# A helical minibinder against a Pseudomonadota transposase

The starting design is a 63-residue, three-helix minibinder that lies across a transposase family protein from Pseudomonadota.

Target sequence: MTVVTVGIDLAKNVFAVHGVNAAGKAVLVKPLVRRAKLLELIATLPACLIGIEACTGAHYWAREFQKMGHTVRIMAPQLVSPYRMGGRHGKNDAADAAAICEAVTRPNMRFVPIKSVEQQGQLFVHRAHQGYVSERTALINRIRGLLSELGIVLPQVQNGI

Starting binder: MFFEKAADIAEKAYYKTGDQRLYEIVRLLEIMVENSDNPDYDEEDSEFARFLYKVMKKYYKEV

In silico complex, binder last:
């Protein structure tokens, strides 16, 4: 069945995508989409309705999806929040994307106008570079710990890392 | 480069197993990938990335 509505959770370094058909059945569920692959994935879809929450970067992503021919709607987070409470126990990015997908179709939902680059008047977020040196060891140790929990041991053969 | 390759392996393993620990590994590796052009990224980071990729490839080698 053809995807007609997509909700995308843009909150983190990885994104979640939830797409439904005309009957409202989930037919595209990608709980983990890396940033470099998001545009590639959305470009494969026939023109559809895409819902996203207002956040840092939302207008950039909205403009990119519009260039592909999609209808994009940005919603204030407080208007999407009730759809999360009707979802599953505990929060995760997949559940957030599903909530956004449901909210964007609601009859009286209010949308934020998409800003042009000129209207934003500021550089897009470059947060990926901030704090890297100060957090590098902790990031590596967290990766080591998670792999160890999976039975993959990375001995500390490298100096300082 | 090598962090991205390691993330590819972890991503595929996540989709095969549904293990949330693999989800988090991909998230953390994406932070490292995003910092690969940071001027403070150095040779020790590259060496760790190469080592990580080789170990993960061995554990998750599929063909």
């Amino acid at each position: 069945m053809t995807v007609v509505t997509v909700g995308i959770d843009l909150a983190k370094n990885v994104f979640a995508v939830h797409g439904v058909n005309a009957a409202g059945k989930a037919v595209l569920v990608k709980p983990l989409v890396r940033r470099a692959k998001l545009l590639e994935l959305i470009a494969t879809l026939p023109a559809c309705l895409i819902g996203i929450e207002a956040c840092t970067g939302a207008h950039y992503w909205a403009r990119e999806f519009q260039k592909m021919g999609h209808t994009v709607r940005i919603m204030a987070p407080q208007l999407v929040s009730p759809y999360r409470m009707g979802g599953r126990h505990g929060k995760n990015d997949a559940a957030d994307a599903a909530a956004i997908c449901e909210a964007v179709t609601r009859p009286n939902m209010r949308f934020v106008p998409i800003k042009s680059v000129e209207q934003q008047g500021q550089l897009f977020v470059h947060r990926a570079h901030q704090g890297y040196v100060s957090e590098r060891t902790a990031l590596i140790n967290r990766i080591r710990g998670l792999l160890s929990e999976l039975g993959i041991v990375l001995p500390q053969v490298q100096n300082g890392i | 480069m090598f962090f991205e390759k390691a993330a590819d392996i972890a991503e595929k393993a996540y989709y095969k197993t549904g293990d949330q620990r693999l989800y988090e590994i991909v998230r953390l590796l994406e932070i490292m990938v995003e910092n690969s052009d940071n001027p403070d990224y150095d040779e020790e980071d590259s060496e760790f990335a190469r080592f990580l990729y080789k170990v993960m490839k061995k554990y998750y080698k599929e063909v």

Helix 1 runs beside the target's Pro31, Leu32 and Arg34. Helix 2 crosses the middle of the site, with one side toward target Asn13 and Val14 and the other against a target helix bearing Leu139, Ile143 and Leu146. Helix 3 reaches from target Arg136 to the loop around Leu154.

All the structures and outcomes here are model predictions, and none has been checked by experiment. Each round mutates the binder and compares the result with the incumbent, the best design so far.

## Helix 2 and the flanking salt bridges

Round 1 makes I25V/L28N in helix 2, where Ile25 lies against target Leu146 and Leu147, and Leu28 against target Arg142 and Ile143. Predicted affinity is essentially unchanged, and the starting design stays. Both replacements keep these neighbors, and Asn28 adds a hydrogen bond to Arg142, which may offset the lost hydrophobic surface.

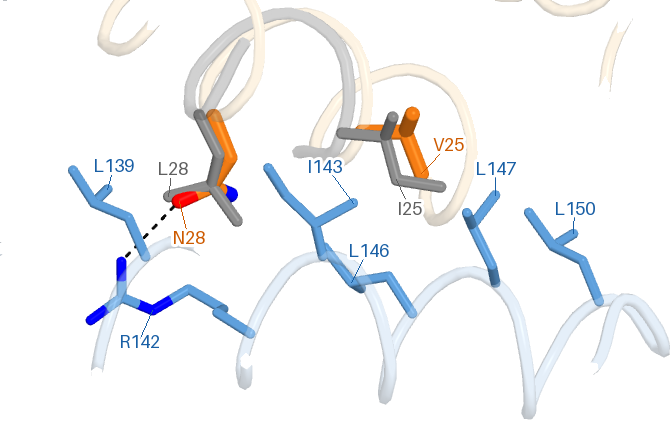
L28N and I25V beside target Arg142, Ile143, Leu146 and Leu147, with old side chains gray, new ones orange and target residues blue. Throughout, dashed lines are the polar contacts of just the one model drawn; a bond that most other predictions lack is treated as absent in the text.

Round 2 tries L28F/D45I/Y60N. Besides Leu28, it replaces Asp45, which hydrogen-bonds to target Tyr132 and forms a salt bridge with Arg136, and Tyr60, which touches target Ile152. The variant is less likely to bind, by the model, and has no reliable pose. Isoleucine cannot make Asp45's polar bonds, but any of the three mutations could be responsible.

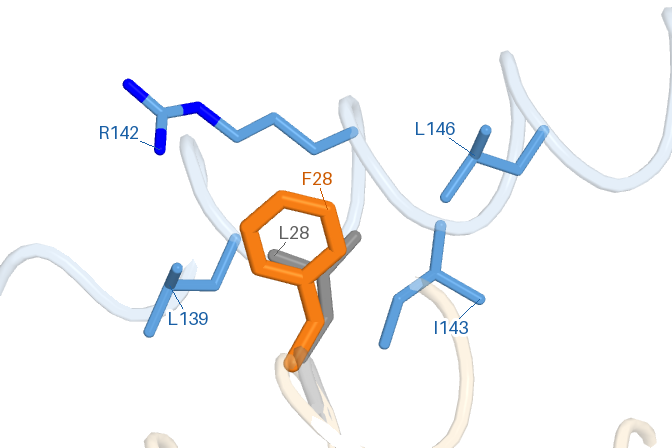
L28F near target Leu139, Arg142, Ile143 and Leu146.

In round 3, D8S/L22A removes a helix 1 aspartate paired with target Arg34 and Lys37, and a helix 2 leucine resting on target Leu150. Predicted affinity is lower. The binder's placement becomes uncertain, plausibly because it gives up both charge pairing and hydrophobic cover.

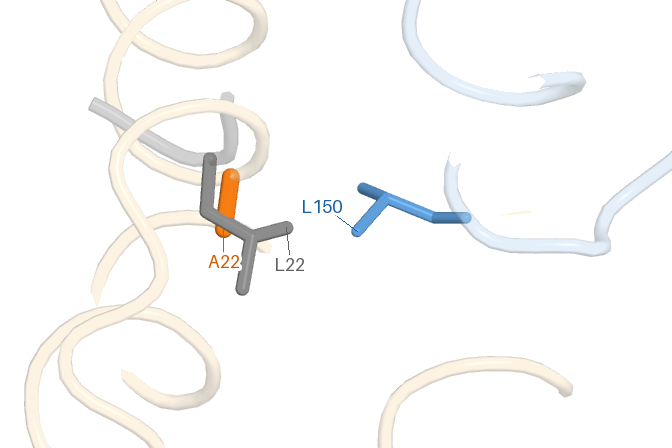
L22A beside target Leu150, with the variant laid onto the earlier pose.

Round 4 combines E30W/M32H/L52V. Glu30 forms a salt bridge with target Arg34, Met32 lies against target Tyr132 and Leu139, and Leu52 only grazes target Leu147 and Leu154. The set is predicted to destabilize the complex. No dependable pose emerges, and the loss of the acid facing Arg34 is one possible cause among several.

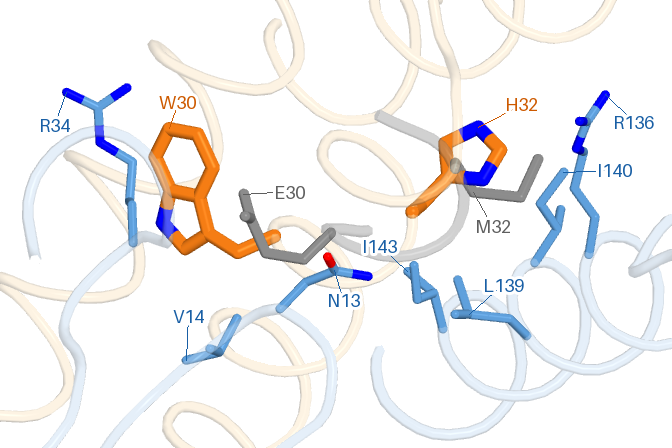
M32H and E30W among target Asn13, Val14, Arg34, Leu139 and Ile143.

Round 5 is E4W/R27E. Glu4 makes a backbone hydrogen bond to target Arg34, while Arg27 leans on target Val14. The model finds this variant less likely to bind and cannot place it with confidence. A bulky tryptophan may suit the charged surroundings of Arg34 poorly, though its effect is not isolated.

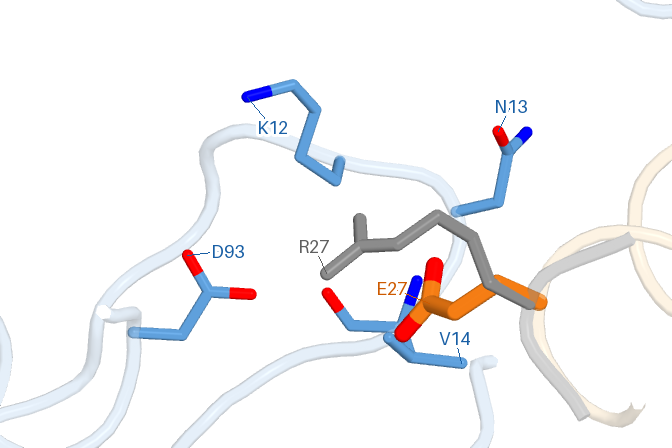
R27E near target Lys12, Asn13, Val14 and Asp93, with the variant laid onto the earlier pose.

## The outer helices and the first loop

Round 6, E4D/E44I/E47Q, shortens that same Glu4 and replaces two helix 3 glutamates that have no steady target contact. Predicted affinity is higher, and this becomes the incumbent. Asp4 forms a salt bridge with target Arg34, Ile44 settles against target Arg136 and Ile161, and Gln47 brushes target Val157. The new ion pair and nonpolar contact seem to outweigh losses elsewhere, including binder Glu11's salt bridge to Arg34.

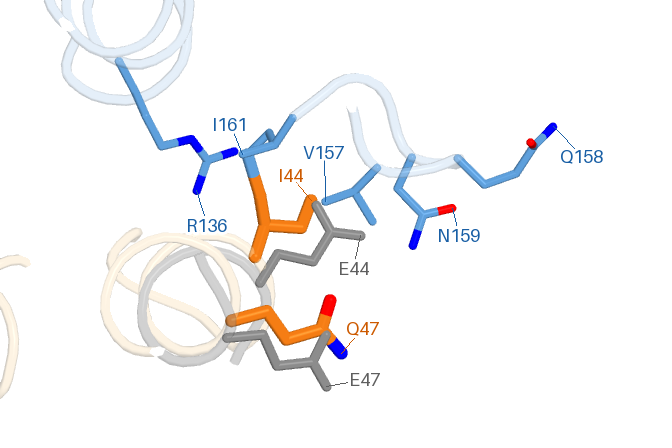
E44I and E47Q near target Arg136, Val157 and Ile161.

Round 7 tests A7L/D45V, changing the small Ala7 that sits against target Arg34 and the aspartate bonded to target Tyr132 and Arg136. Predicted affinity is much lower, with no trustworthy pose. Leucine may crowd Arg34, and both hydrophobic replacements of Asp45 have now accompanied a decline, suggesting that its carboxylate matters.

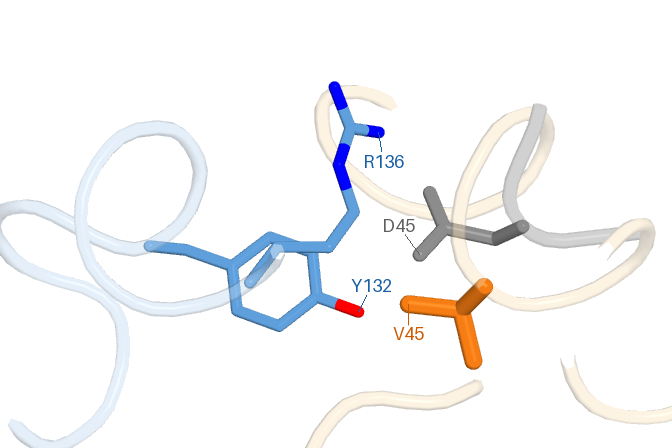
D45V beside target Tyr132 and Arg136, with the variant laid onto the earlier pose.

Round 8 brings D19Y/R21H. Asp19, in the first loop, just reaches target Leu150; Arg21 lies along target Leu146, Glu149 and Leu150 and hydrogen-bonds to the Glu149 backbone. The pair is predicted to destabilize the complex and leaves the pose unresolved. Histidine, shorter and mostly neutral, may be a poor substitute beside an acidic residue, although the tyrosine could also contribute.

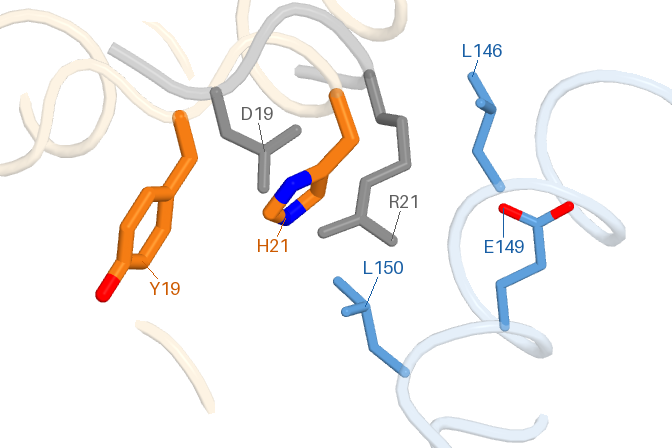
R21H and D19Y by target Leu146, Glu149 and Leu150.

## The central helix and the rim

In round 9 the mutations are E11V/L28I. Glu11 touches target Arg34 and pairs with Lys37, and Leu28 still lies against target Arg142 and Ile143. The variant is more likely to bind, by the model, and both mutations carry forward. Val11 trades the salt bridge for contact with target Leu32, while Ile28 extends its reach to target Leu139. Better nonpolar fit at either site could explain the gain.

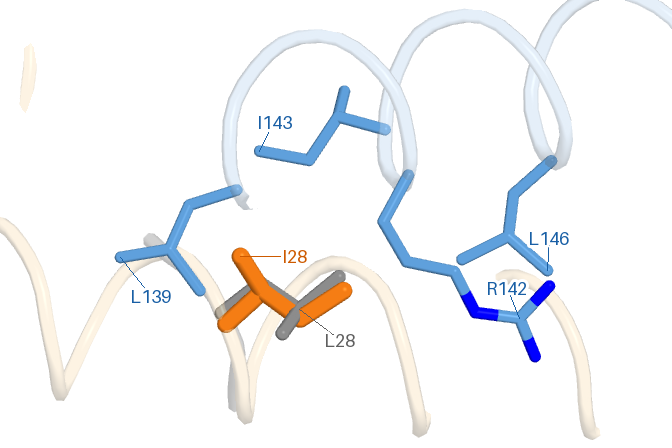
L28I against target Leu139, Arg142, Ile143 and Leu146.

Round 10, R21L/E30Q, neutralizes Arg21 beside target Glu149, and Glu30, which now touches target Asn13 and Val14, pairs with Arg34 and hydrogen-bonds to the Arg35 backbone. Predicted affinity is far lower, and no convincing pose remains. Glutamine keeps nearly the shape of glutamate, so any cost at position 30 probably comes from charge, but the leucine may share the blame.

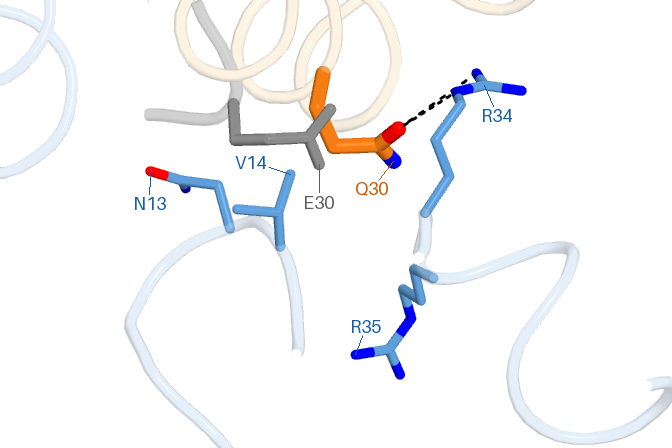
E30Q among target Asn13, Val14, Arg34 and Arg35.

Round 11 lengthens two side chains with D19E/V55M: Asp19 at the edge of target Leu150, and Val55 against target Leu154. The model rates binding about equally likely, so the incumbent stands. Glu19 makes fuller contact with Leu150 and Met55 also reaches target Ile152, but the extra contact brings no evident benefit.

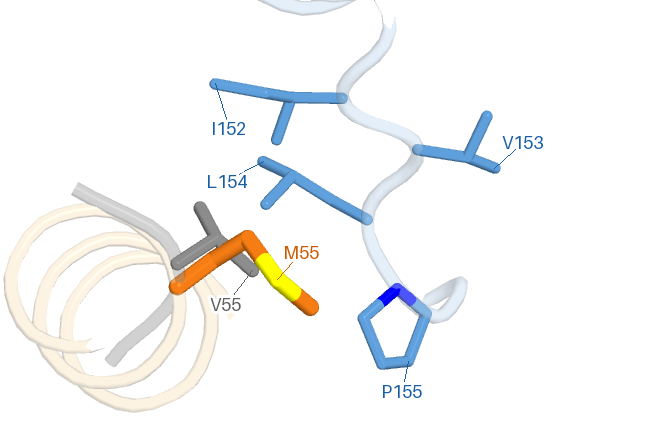
V55M beside the target loop from Ile152 to Pro155.

Round 12 pairs G18R/F51A. Gly18 has no steady partner, whereas Phe51 in helix 3 covers target Leu154, Pro155 and Val157. This is predicted to stabilize the complex and becomes the incumbent. Arg18 only skims target Pro31, Ala51 hardly reaches Leu154, and binder Tyr14 gains contact with Pro31. These contacts do not explain the improvement, though the phenylalanine appears dispensable.

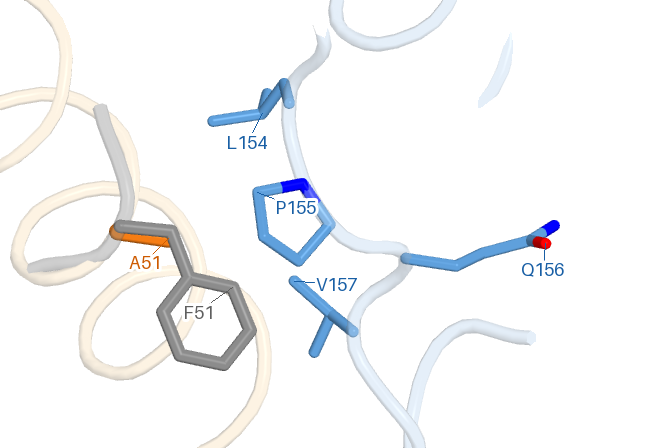
F51A beside target Leu154, Pro155, Gln156 and Val157.

Round 13 makes D19F/I28D, replacing the aspartate near target Leu150 and the isoleucine set among target Leu139, Arg142 and Ile143. The variant is far less likely to bind, by the model, and lacks a reliable pose. Neutral asparagine was tolerated at position 28, but a full charge against these hydrophobic residues may cost more than Arg142 can repay. An aromatic at position 19 has also accompanied a decline both times.

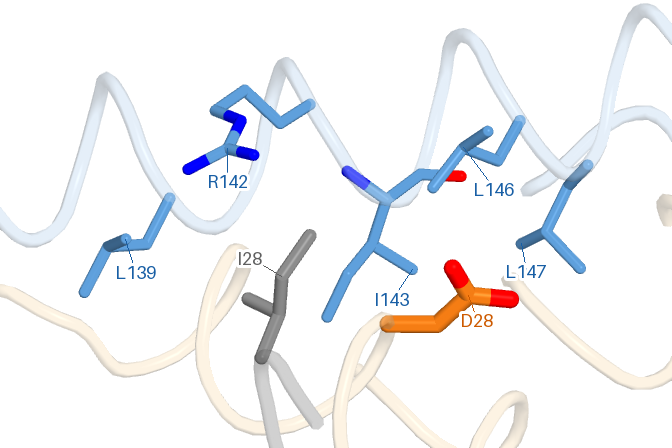
I28D near target Leu139, Arg142 and Ile143, with the variant laid onto the earlier pose.

## The polar edges of helix 2 and the helix 1 aromatics

Round 14 is R21K/R27E. Arg21 has its usual place by target Glu149; Arg27 touches target Asn13 and Val14, hydrogen-bonding to the former, and sits close to the like charge of target Arg142. Predicted affinity is higher, and both mutations are kept. Lys21 retains the same neighbors without the backbone hydrogen bond, and Glu27 rests on Val14. Relief of repulsion from Arg142 is a plausible reason, implying that the decline in round 5 came from Trp4 or the different background.

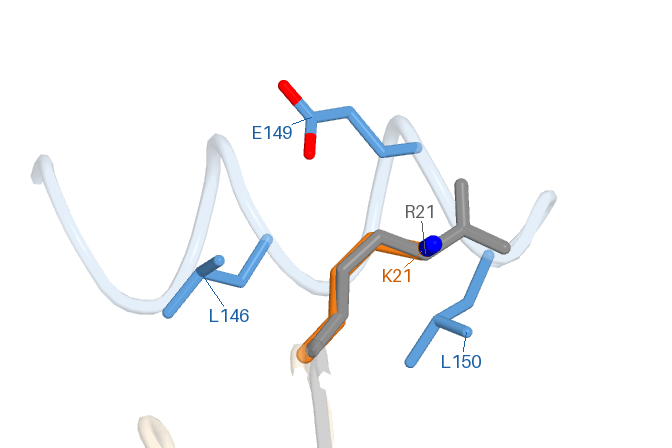
R21K along target Leu146, Glu149 and Leu150.

Round 15 tries Y15K/Q47V. Tyr15 lies over target Pro31 and Leu32 and hydrogen-bonds to the Leu32 backbone, while Gln47 now touches target Val157. The pair is predicted to destabilize the complex greatly. Val47 keeps its contact, but Lys15 has no steady partner, and binder Tyr23 loses its hydrogen bond to the Pro31 backbone. Removing the tyrosine is the likelier cause.

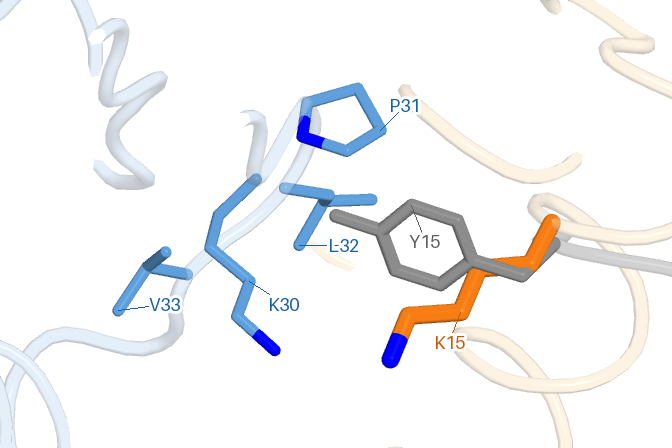
Y15K next to target Lys30, Pro31, Leu32 and Val33.

Round 16, Y14W/N35E, changes the neighboring tyrosine, also on target Pro31 and Leu32, and Asn35, which touches target Tyr132 and hydrogen-bonds to the His129 backbone. Predicted affinity is lower. Both new residues keep these partners, with Glu35 still bonding to His129, but binder Tyr23 loses its Pro31 hydrogen bond and its packing against target Asp93. The larger ring may disturb that corner, though this is uncertain.

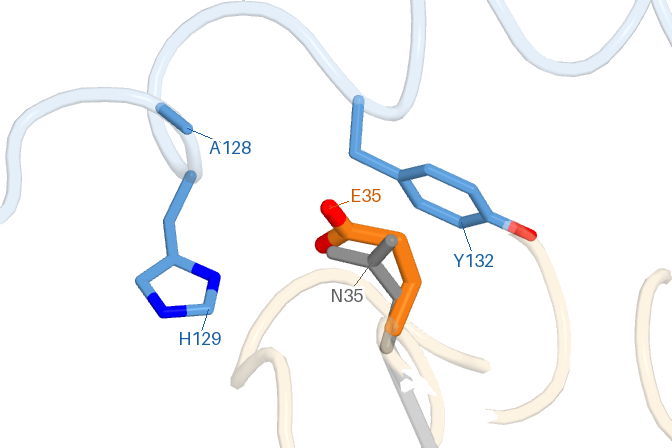
N35E beside target Ala128, His129 and Tyr132.

In round 17, K21R/E34R restores arginine beside target Glu149 and reverses the charge of binder Glu34, which pairs with target Arg35 and contacts His126. Predicted affinity holds about level, and neither mutation is adopted. Arg21 regains its bond to the Glu149 backbone, and the binder's new Arg34 hydrogen-bonds to target Asn13, perhaps compensating for the lost salt bridge.

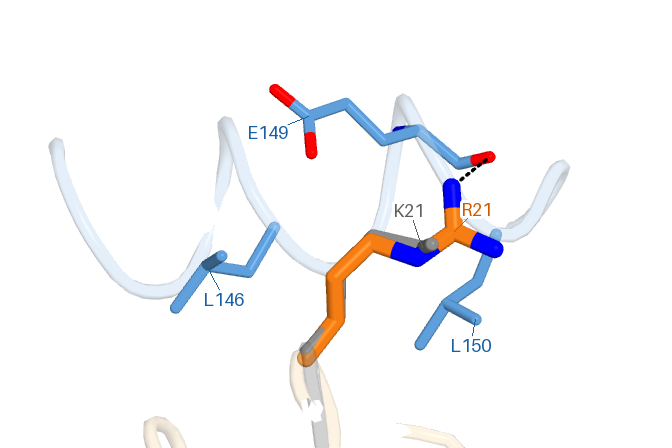
K21R along target Leu146, Glu149 and Leu150.

Round 18 makes I28V/E34K, trimming the isoleucine against target Leu139, Arg142 and Ile143 and again replacing the glutamate paired with target Arg35. The model judges the variant less likely to bind. Val28 keeps its neighbors with less bulk, while Lys34 makes only glancing contact with target Asn13 and Arg127. Unlike arginine, lysine gains no hydrogen bond in exchange for the salt bridge, which may contribute.

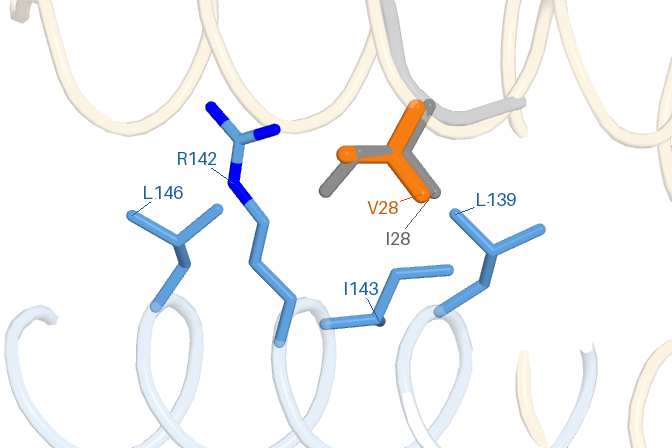
I28V against target Leu139, Arg142, Ile143 and Leu146.

Round 19 introduces M1S/E27D. Met1 has no steady target contact, and Glu27 touches only target Val14. The pair is predicted to stabilize the complex and becomes the incumbent. Ser1 stays clear of the target, whereas Asp27 nestles against target Lys12, Asn13 and Val14 and hydrogen-bonds to the backbone of the latter two. The shorter acid's fit to this loop probably accounts for the gain.

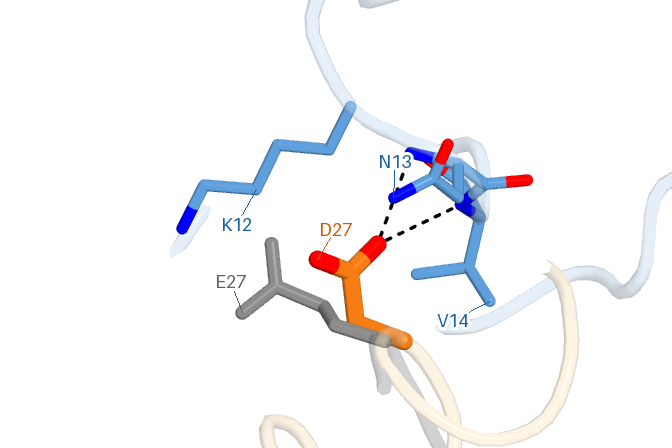
E27D against target Lys12, Asn13 and Val14.

## The interface as a whole

The round 19 design is the best overall. It carries M1S/E4D/E11V/G18R/R21K/R27D/L28I/E44I/E47Q/F51A, its modelled interface is confident, and its predicted affinity is far higher than at the start.

Final binder: SFFDKAADIAVKAYYKTRDQKLYEIVDILEIMVENSDNPDYDEIDSQFARALYKVMKKYYKEV

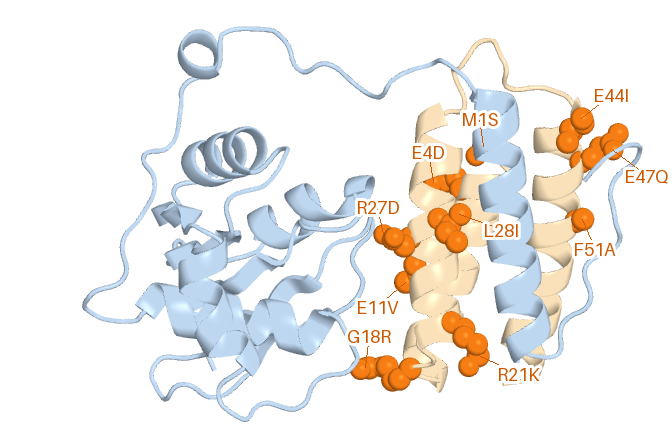
The final complex, with the target pale blue, the binder pale orange and the side chains that differ from the start as orange spheres.

Because mutations came in groups, preferences at single positions remain inferences. The predictions favor acids facing the target's basic residues: binder Asp4, Asp8 and Glu30 around target Arg34, and binder Asp45 against target Arg136 and Tyr132. Position 27 does best as a short acid that can accept hydrogen bonds from the backbone of target Asn13 and Val14, while position 21 suits lysine or arginine beside target Glu149.

Between these polar anchors, the model favors aliphatic side chains at binder positions 22, 25, 28 and 29 along the target helix from Leu139 to Leu150, with isoleucine at 28. Binder Val11 and Ile44 add nonpolar contact at the margins, and Tyr14, Tyr15 and Tyr23 gather around target Pro31 and Leu32. Position 51 can be small.

The predictions argue against removing the charge at binder positions 21, 30 or 45, putting an acid at 28, and losing the tyrosine at 15. More tentatively, they disfavor bulky side chains at positions 4 and 7 and aromatics at 19.